The target was a bacterial xylose isomerase-like TIM barrel domain-containing protein.

Target sequence: MSQKMDRRSFLAVTAATTTGLLATRTAPAADDFAGFVVGVQTYTFRNFDLEQMLKRTKELGLKSGEFYAKHIPIESQPEKLKAILALCKEYDVTPKGFGVVGFSKDHDANKKLFEFGKSIGVQYLSADPSMDSFDSLDKLCEEYKIAIAIHPHGPVGGGKRHRWWSAEQILKAVKDHHKLIGTCLDTGHLIRMATLGEKLDPAEQVKVMGDRNFALHLKDHDNKKDTDVPFGDSAGVLDVSAVLKALKAVKFTGHVAIEYEANADNPSPDMKKCVAFIKESAAKIS

Starting minibinder sequence: EDFVDIKVINDEGEILPATAVLDGDKVYLDINNEKITHVFKVEDPELKKLFKELIEENKKEEKQ

Co-folded model of the target and the binder:
């Protein structure tokens, strides 16, 4: 009934079959997003618990997430992490990233965050590092092969610029450090910089970072009302197609996480609009 | 579990959710500000003692 393949008996067949399967790469579902890996930043569903968030992500047709600490607590012991990852697998939602997390000069604290990232299988940690963290991060990126994706931020208290307010500021800090240190550009925060007179074009910001783009928070923002809007909304300004073209131009292979911070008690209708808009935008650039 | 949820006040006066975590003989403080989490290793002996006591009290409250 069930066939148990003996690896020694089927070595040549298994190798040919495995190679053939891996070589065909005919998974049509990826074509919905023109080959981009599109998921959710789970902060979008911050008023929902883990299973409620996973269900909603699955209903959107998304198969990946950048998780934050509410949905996978950093302090979780191995048994809890096993249960969390089993639930993720049940809903077919893979943790591709985790963040946003701070890093410091404290190598032991930084290492615990990389161990946590490894334990949940992420490719990157979206980050808010201090300037004195990079010697530690160089070592940890090399040891763990997990990317540090610095997250830019819009204006902070008192109308001040955040340290990481633009791609140029981030590149200046990381260009002489490990190749796995780069960005998770957040298009909404880049748009917010216009309120301080900095008109940042998200597509050009992607191009500035070149091969140091490891993830994106794809987000549109209405600066007049200071609220997120779904992609395509008349109050928004994000040119999604231009961002996707820029990602292709720099040969991006990372994670595009949709993040929508409005309507926290019921974000799913607007998230459906965002997913549909990305699919339409991706089709135009194919 | 070897942790307790608490509240902390940052330098700007904001009240933030946080978790004090015991990992072996080390104590960490995870401070959450919306989606951003900062993890600090607690080095001050008096704070370590306080957080260890809070973690122990939380364990007792969760037992039947």
């Amino acid at each position: 009934m069930s066939q148990k393949m003996d690896r020694r008996s089927f070595l040549a067949v298994t190798a040919a079959t495995t190679t053939g399967l891996l070589a065909t790469r005919t998974a049509p579902a990826a074509d919905d997003f023109a080959g981009f890996v599109v998921g959710v930043q789970t902060y979008t569903f911050r008023n929902f618990d883990l299973e409620q968030m996973l269900k909603r992500t699955k209903e959107l047709g998304l198969k990946s997430g950048e998780f934050y600490a509410k949905h996978i607590p950093i302090e979780s012991q191995p048994e809890k992490l096993k249960a969390i990852l089993a639930l993720c697998k049940e809903y077919d939602v893979t943790p591709k990233g985790f963040g946003v997390v701070g890093f410091s000069k404290d190598h032991d604290a930084n290492k615990k965050l990389f161990e946590f990232g490894k334990s949940i299988g992420v490719q990157y940690l979206s980050a808010d590092p201090s300037m004195d963290s990079f010697d530690s991060l160089d070592k940890l990126c090399e040891e763990y092969k997990i990317a540090i994706a610095i997250h830019p931020h819009g204006p902070v208290g008192g109308g001040k610029r955040h340290r990481w307010w633009s791609a140029e500021q981030i590149l200046k800090a990381v260009k002489d450090h490990h190749k796995l240190i780069g960005t998770c550009l957040d298009t909404g925060h880049l748009i917010r910089m216009a309120t301080l007179g900095e008109k940042l074009d998200p597509a050009e910001q992607v191009k500035v970072m070149g091969d140091r783009n490891f993830a994106l928070h794809l987000k549109d923002h209405d600066n007049k009302k200071d609220t997120d809007v779904p992609f395509g909304d008349s109050a928004g300004v994000l040119d999604v197609s231009a961002v996707l073209k820029a990602l292709k131009a720099v040969k991006f292979t990372g994670h595009v996480a949709i993040e929508y911070e409005a309507n926290a008690d019921n974000p799913s209708p607007d998230m459906k609009k965002c997913v549909a808009f990305i699919k339409e935008s991706a089709a135009k650039i194919s | 579990e070897d942790f307790v949820d608490i509240k902390v006040i940052n330098d700007e006066g904001e009240i933030l959710p946080a978790t004090a975590v015991l990992d072996g003989d080390k104590v960490y403080l995870d401070i959450n500000n919306e989606k951003i989490t900062h993890v600090f290793k607690v080095e001050d002996p008096e704070l370590k003692k306080l957080f260890k006591e809070l973690i122990e009290e939380n364990k007792k409250e969760e037992k039947q």

All structures and effects on binding described here are a prediction model's estimates, and none was measured.

The first trial made the mutation T19Y in the binder's second strand, where Thr19 rested against the target's Glu75. The predicted effect was strongly negative. The variant could not be placed reliably on the target, so no new contacts could be assigned. A tyrosine ring may have been too large for the space beside the loop carrying Glu75.

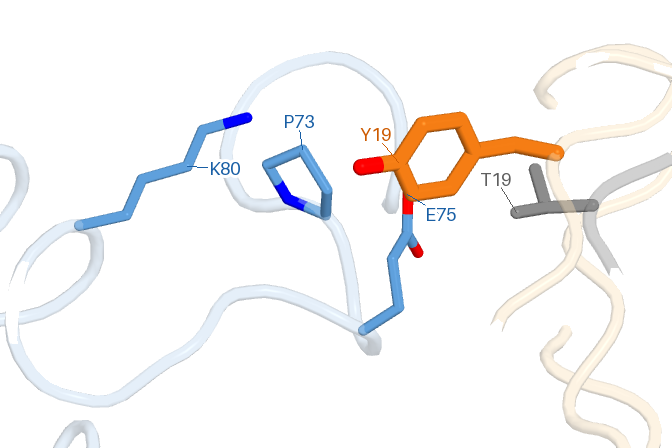
T19Y overlaid on the parent's pose, with the old side chain in gray, the new one in orange, and target residues Pro73, Glu75 and Lys80 in blue. Here and below, any dashes link polar atoms that lie close in one sampled model; the text follows the consensus of the predictions, so the two can differ.

The second trial combined T19V, at the same position beside Glu75, with K35Q. From a binder loop, Lys35 touched the target's Tyr43, Tyr68 and Val100, hydrogen-bonded to His151 and His217, and formed salt bridges with Asp186 and Glu259, while lying near the like charge of Lys219. The pair came out ahead in the prediction and became the parent sequence for subsequent mutations. Val19 still met Glu75. Gln35 lost the salt bridges but kept contact with Tyr43 and a backbone hydrogen bond to Val100, and it hydrogen-bonded to Glu259. A neutral amide may have suited this site of mixed charges, although neither mutation was tested alone.

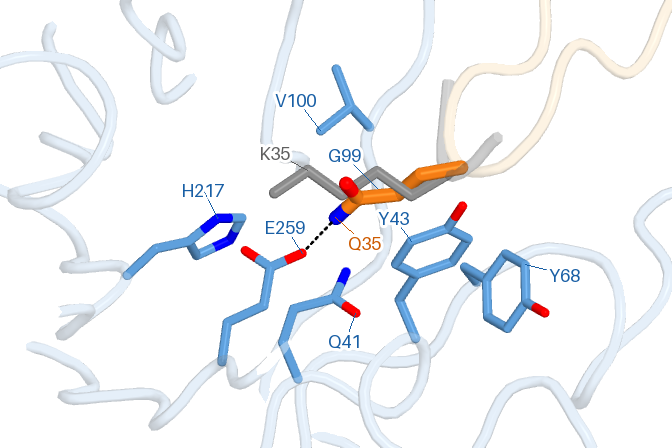
K35Q among target residues Gln41, Tyr43, Tyr68, Val100, His217 and Glu259.

Next came T37L in the binder's fourth strand. Thr37 lay against the target's Ile74, and its backbone hydrogen-bonded to those of Val100 and Gly102, pairing a binder strand with a target strand. The variant scored below the parent sequence. Leu37 preserved these interactions and reached the target's Val101, but the binder's Phe3, Glu34 and Gln35 each lost a packing contact. The larger side chain probably found room at the expense of the fit elsewhere.

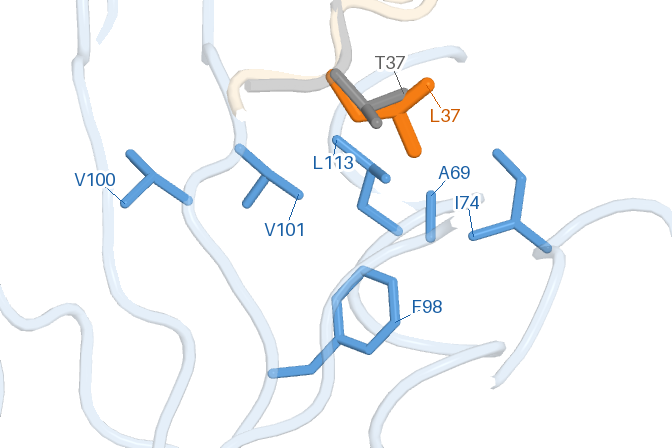
T37L with target residues Ala69, Ile74, Phe98, Val100, Val101 and Leu113.

The fourth trial joined Y28W to E34I. Tyr28, in the binder's third strand, leaned on Lys112 of a target helix, and the loop residue Glu34 touched the target's Tyr43. A large predicted loss followed, with no dependable arrangement of the complex. The indole could have crowded the helix, or the branched isoleucine could have disturbed the loop; the trial did not separate these possibilities.

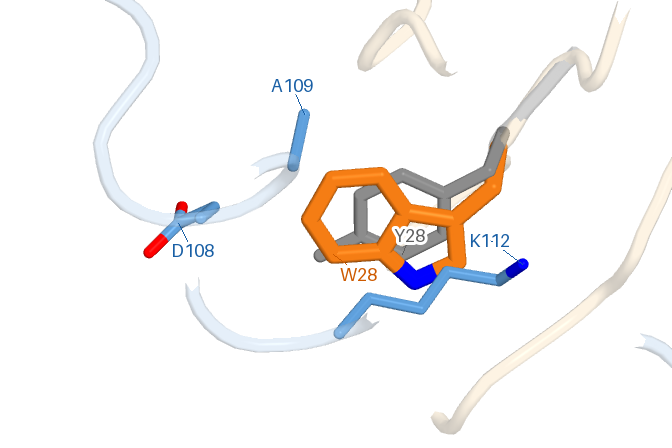
Y28W overlaid on the parent's pose beside target residues Asp108, Ala109 and Lys112.

The mutations F3K and K26E rearranged the binder's surface charges. Phe3 had contacted the target's Glu75, and Lys26 had formed a salt bridge with its Asp108. The prediction was essentially unchanged, and the parent sequence was retained. Lys3 made a salt bridge with Glu75 but also approached the target's Lys80, while Glu26 found no lasting partner. One ion pair may simply have replaced another.

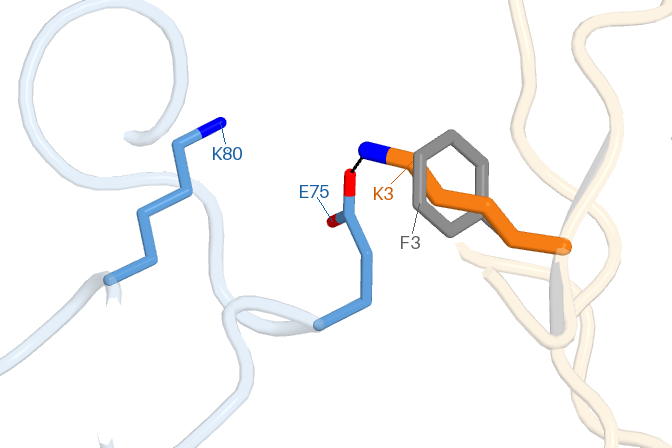
F3K near target residues Glu75 and Lys80, with the parent binder overlaid on the new pose.

In the sixth trial, E1Q accompanied T37A. The binder's Glu1 only grazed the target's Gln77, whereas Thr37 sat against Ile74 within the strand pairing. This variant fell far behind in the prediction, and its position on the target was uncertain. T37A seemed the likelier cause, though it was not isolated. Alanine can make the same backbone hydrogen bonds, but it fills less space than threonine and favors a strand conformation less.

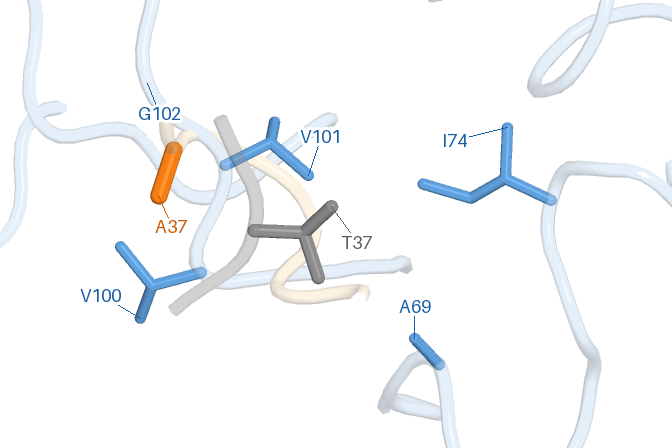
T37A overlaid on the parent's pose among target residues Ala69, Ile74, Val100, Val101 and Gly102.

Y28Q was tried alone, replacing the binder's ring against the target's Lys112 with a flexible amide. It scored far below the parent sequence, and no convincing binding mode emerged. An aromatic ring offers a broad, rigid face to the hydrocarbon stem of a lysine, and glutamine presumably could not supply that surface.

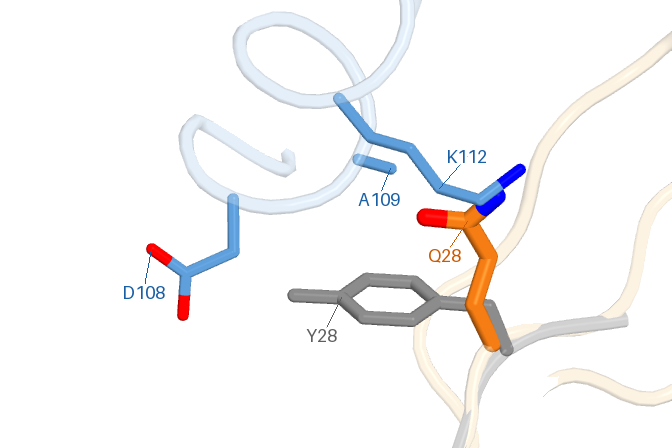
Y28Q superimposed on the parent's pose near target residues Asp108, Ala109 and Lys112.

The eighth trial paired Y28F with Q35H. Binder residue Tyr28 had touched Lys112, while Gln35 had contacted the target's Tyr43 and Val100 and hydrogen-bonded to Glu259. The predicted effect was sharply negative. Phe28 spread across the target's Asp108, Ala109 and Lys112, and His35 added contact with Tyr68 but lost the bond to Glu259. The rigid imidazole may have been unable to reproduce glutamine's hydrogen-bond geometry, a cost that extra packing evidently did not offset.

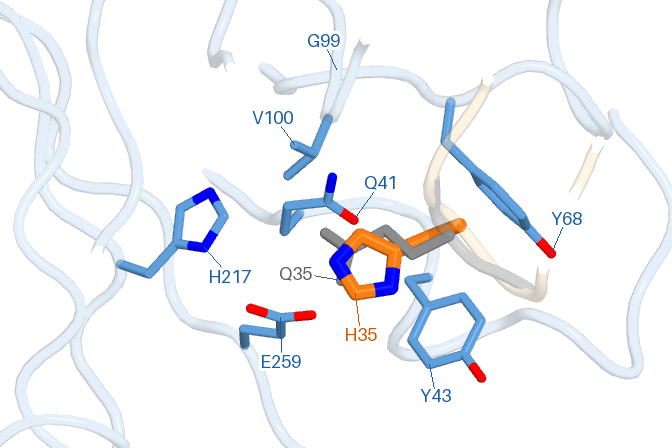
Q35H among target residues Gln41, Tyr43, Tyr68, Val100, His217 and Glu259.

V21R and I36L were then introduced together. In the binder, Val21 bordered the target's Glu75 and Ile36 rested on its Val100. The variant came out about level with the parent sequence and was not carried forward. Arg21 touched Glu75 without forming a salt bridge, and Leu36 contacted both Val100 and Val101. The target's Lys112 exchanged one binder partner, Asp30, for another, Asp23. These modest rearrangements apparently offered no net advantage.

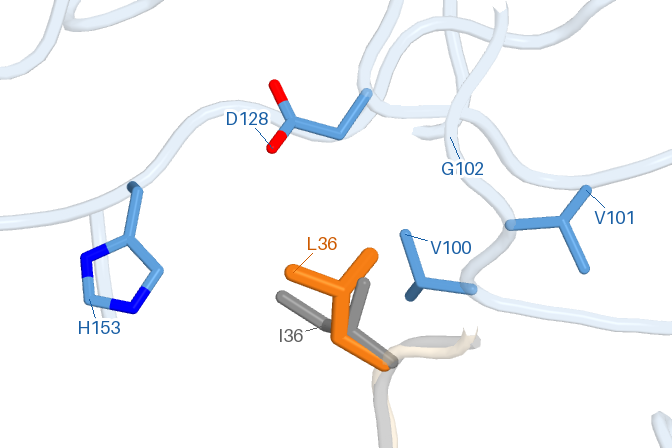
I36L with target residues Val100, Val101, Gly102, Asp128 and His153.

The tenth trial changed neighbors in the binder's fourth strand, V39P and F40L. Val39 nestled against the target's Leu113, and Phe40 made only marginal contact with Ala109. The result was a large predicted loss, without a trustworthy model of the complex. Proline lacks a backbone amide hydrogen and fits poorly within a sheet, so distortion of the pairing strand was plausible. Removing the Phe40 ring could also have weakened the binder's own fold.

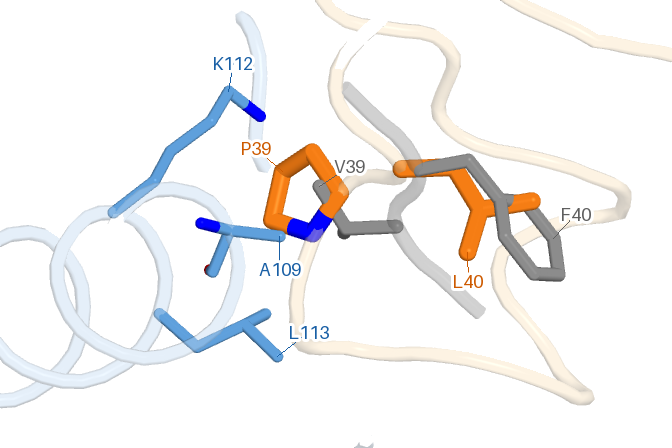
V39P and F40L overlaid on the parent's pose beside target residues Ala109, Lys112 and Leu113.

In the eleventh trial, Y28F was combined with D30Y. The binder's Tyr28 lay on Lys112, and Asp30 formed a salt bridge with that lysine while sitting near the target's negatively charged Glu75. This pair scored above the parent sequence and replaced it. Phe28 again covered Asp108, Ala109 and Lys112, and Tyr30 met the target's Ile74. The binder's Asp23 took over the salt bridge to Lys112, and Glu34 gained a hydrogen bond to Tyr43. Trading charge repulsion for hydrophobic contact probably helped, although the credit could not be divided. The tolerance of Phe28 here also pointed toward Q35H as the difficulty in the eighth trial.

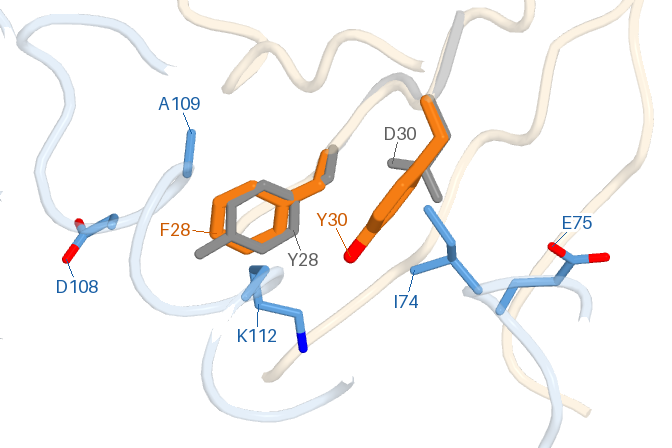
Y28F and D30Y with target residues Ile74, Glu75, Asp108, Ala109 and Lys112.

The new parent sequence received V19Y and E34M. Its Val19 touched the target's Glu75, and Glu34 both contacted and hydrogen-bonded to Tyr43. The variant came out far behind in the prediction and had no well-defined placement. Tyrosine at position 19 had behaved similarly on its own, making its bulk the leading explanation and leaving the effect of methionine unknown.

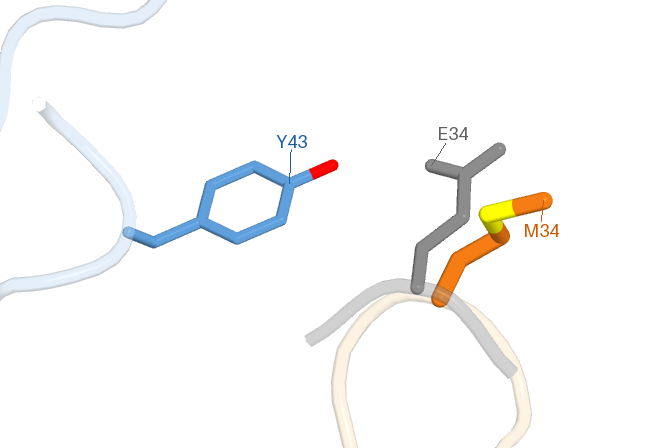
E34M overlaid on the parent's pose next to target residue Tyr43.

The thirteenth trial made the single mutation I36F, at a binder position that now contacted the target's Val100, Val101 and Asp128. The predicted effect was neutral, so isoleucine stayed. Phe36 kept Val100 and reached His153, but gave up Val101 and Asp128. There appeared to be room for a ring, with the contacts gained roughly balancing those lost.

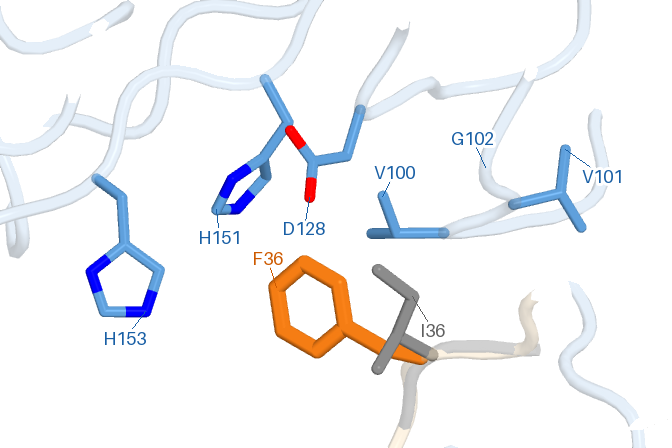
I36F among target residues Val100, Val101, Asp128, His151 and His153.

Q35Y and I36T followed as a pair. The binder's Gln35 hydrogen-bonded to the target's Gln41 and Glu259 and to the backbone of Val100, while Ile36 lay against Val100, Val101 and Asp128. Together the mutations gave a predicted loss. Tyr35 still bonded to Glu259 but lost the Gln41 and backbone bonds, and Thr36 no longer reached Asp128. The bulky ring may have loosened this end of the strand pairing, and the smaller threonine may have contributed.

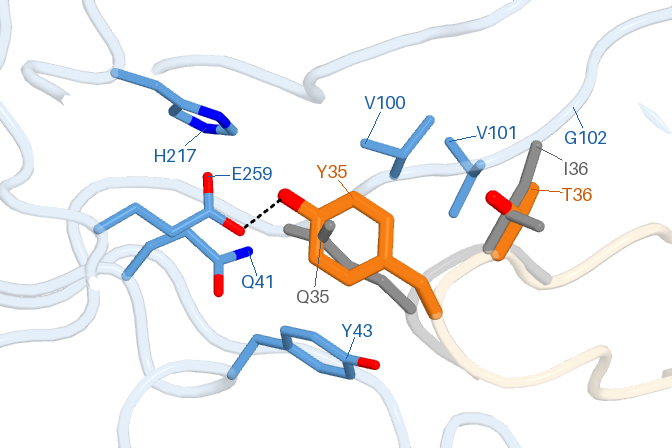
Q35Y and I36T with target residues Gln41, Tyr43, Val100, Val101 and Glu259.

The fifteenth trial, F28H with V39Y, altered two binder residues facing the same target helix. Phe28 covered Asp108, Ala109 and Lys112, and Val39 fitted against Ala109 and Leu113. The variant scored far below the parent sequence, and its contacts could not be established. Histidine offered a smaller, more polar face, while tyrosine demanded much more room than valine. Either could have spoiled the fit against the helix.

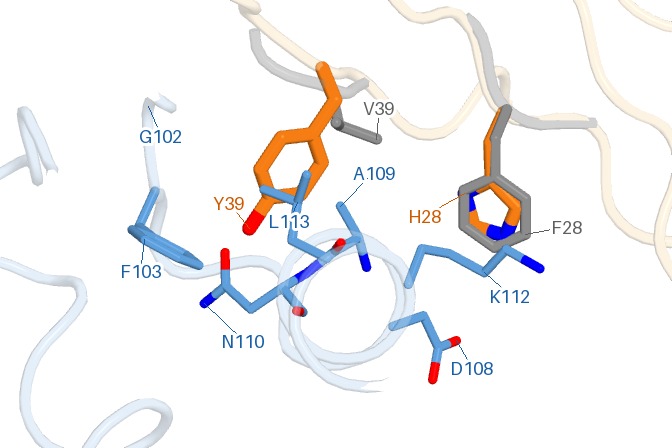
V39Y and F28H overlaid on the parent's pose near target residues Phe103, Asp108, Ala109, Lys112 and Leu113.

V19A shortened the binder side chain that touched the target's Glu75. There was no appreciable predicted gain or loss, and valine was kept. Ala19 still reached Glu75, and the binder's Phe3 picked up contact with Gln77. The extra methyl groups of valine therefore seemed to contribute little.

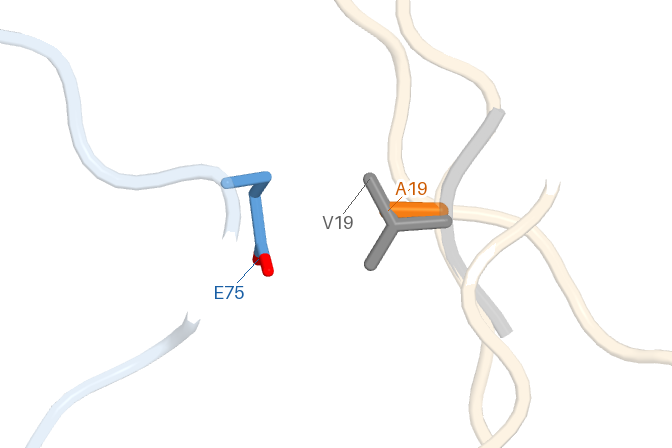
V19A beside target residue Glu75.

The seventeenth trial made I36Y, replacing the binder isoleucine that contacted the target's Val100, Val101 and Asp128. The predicted effect was positive, and the mutation was retained. Tyr36 lay against Val100 and Asp128, so the contacts alone did not explain the gain. Because phenylalanine had been neutral, the hydroxyl may have suited the polar surroundings of Asp128, although no hydrogen bond was identified.

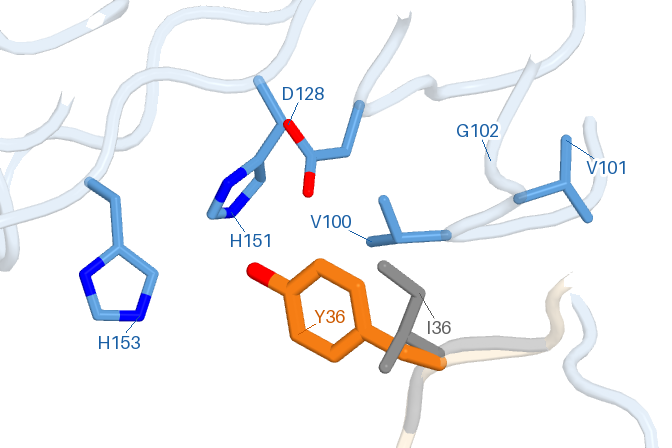
I36Y among target residues Val100, Val101, Asp128, His151 and His153.

The best design carried T19V, Y28F, D30Y, K35Q and I36Y. It came out far ahead of the starting sequence in the prediction, with a confidently modelled interface.

Final sequence: EDFVDIKVINDEGEILPAVAVLDGDKVFLYINNEQYTHVFKVEDPELKKLFKELIEENKKEEKQ

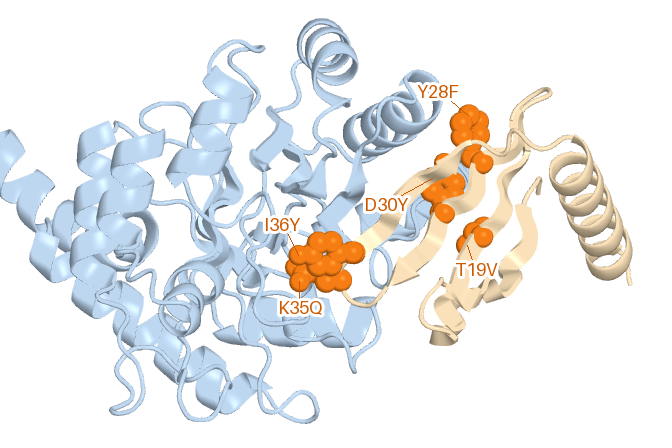
The whole final complex, with the target in pale blue, the binder in pale orange, and side chains that differ from the start as orange spheres.

Overall, the predictions favored a binder whose backbone at positions 35 and 37 paired with the target's Val100 and Gly102. Along this stretch, the preferred residues were glutamine at 35, within hydrogen-bonding reach of Glu259, tyrosine at 36 beside Asp128, and threonine at 37 against Ile74. Nonpolar contacts flanked the pairing: the binder's Phe28 and compact Val39 covered the target helix around Ala109, Lys112 and Leu113, and Tyr30 presented an uncharged ring to Ile74. Binder position 19 suited a small residue such as valine or alanine, while the charge changes tried at 3, 21 and 26 made little net difference.

Single mutations argued against tyrosine at binder position 19, glutamine at 28 and leucine at 37. With less certainty, because they were tried in pairs, the predictions also disfavored tryptophan or histidine at 28, hydrophobic replacements for Glu34, rings at 35, alanine at 37, and proline or tyrosine at 39.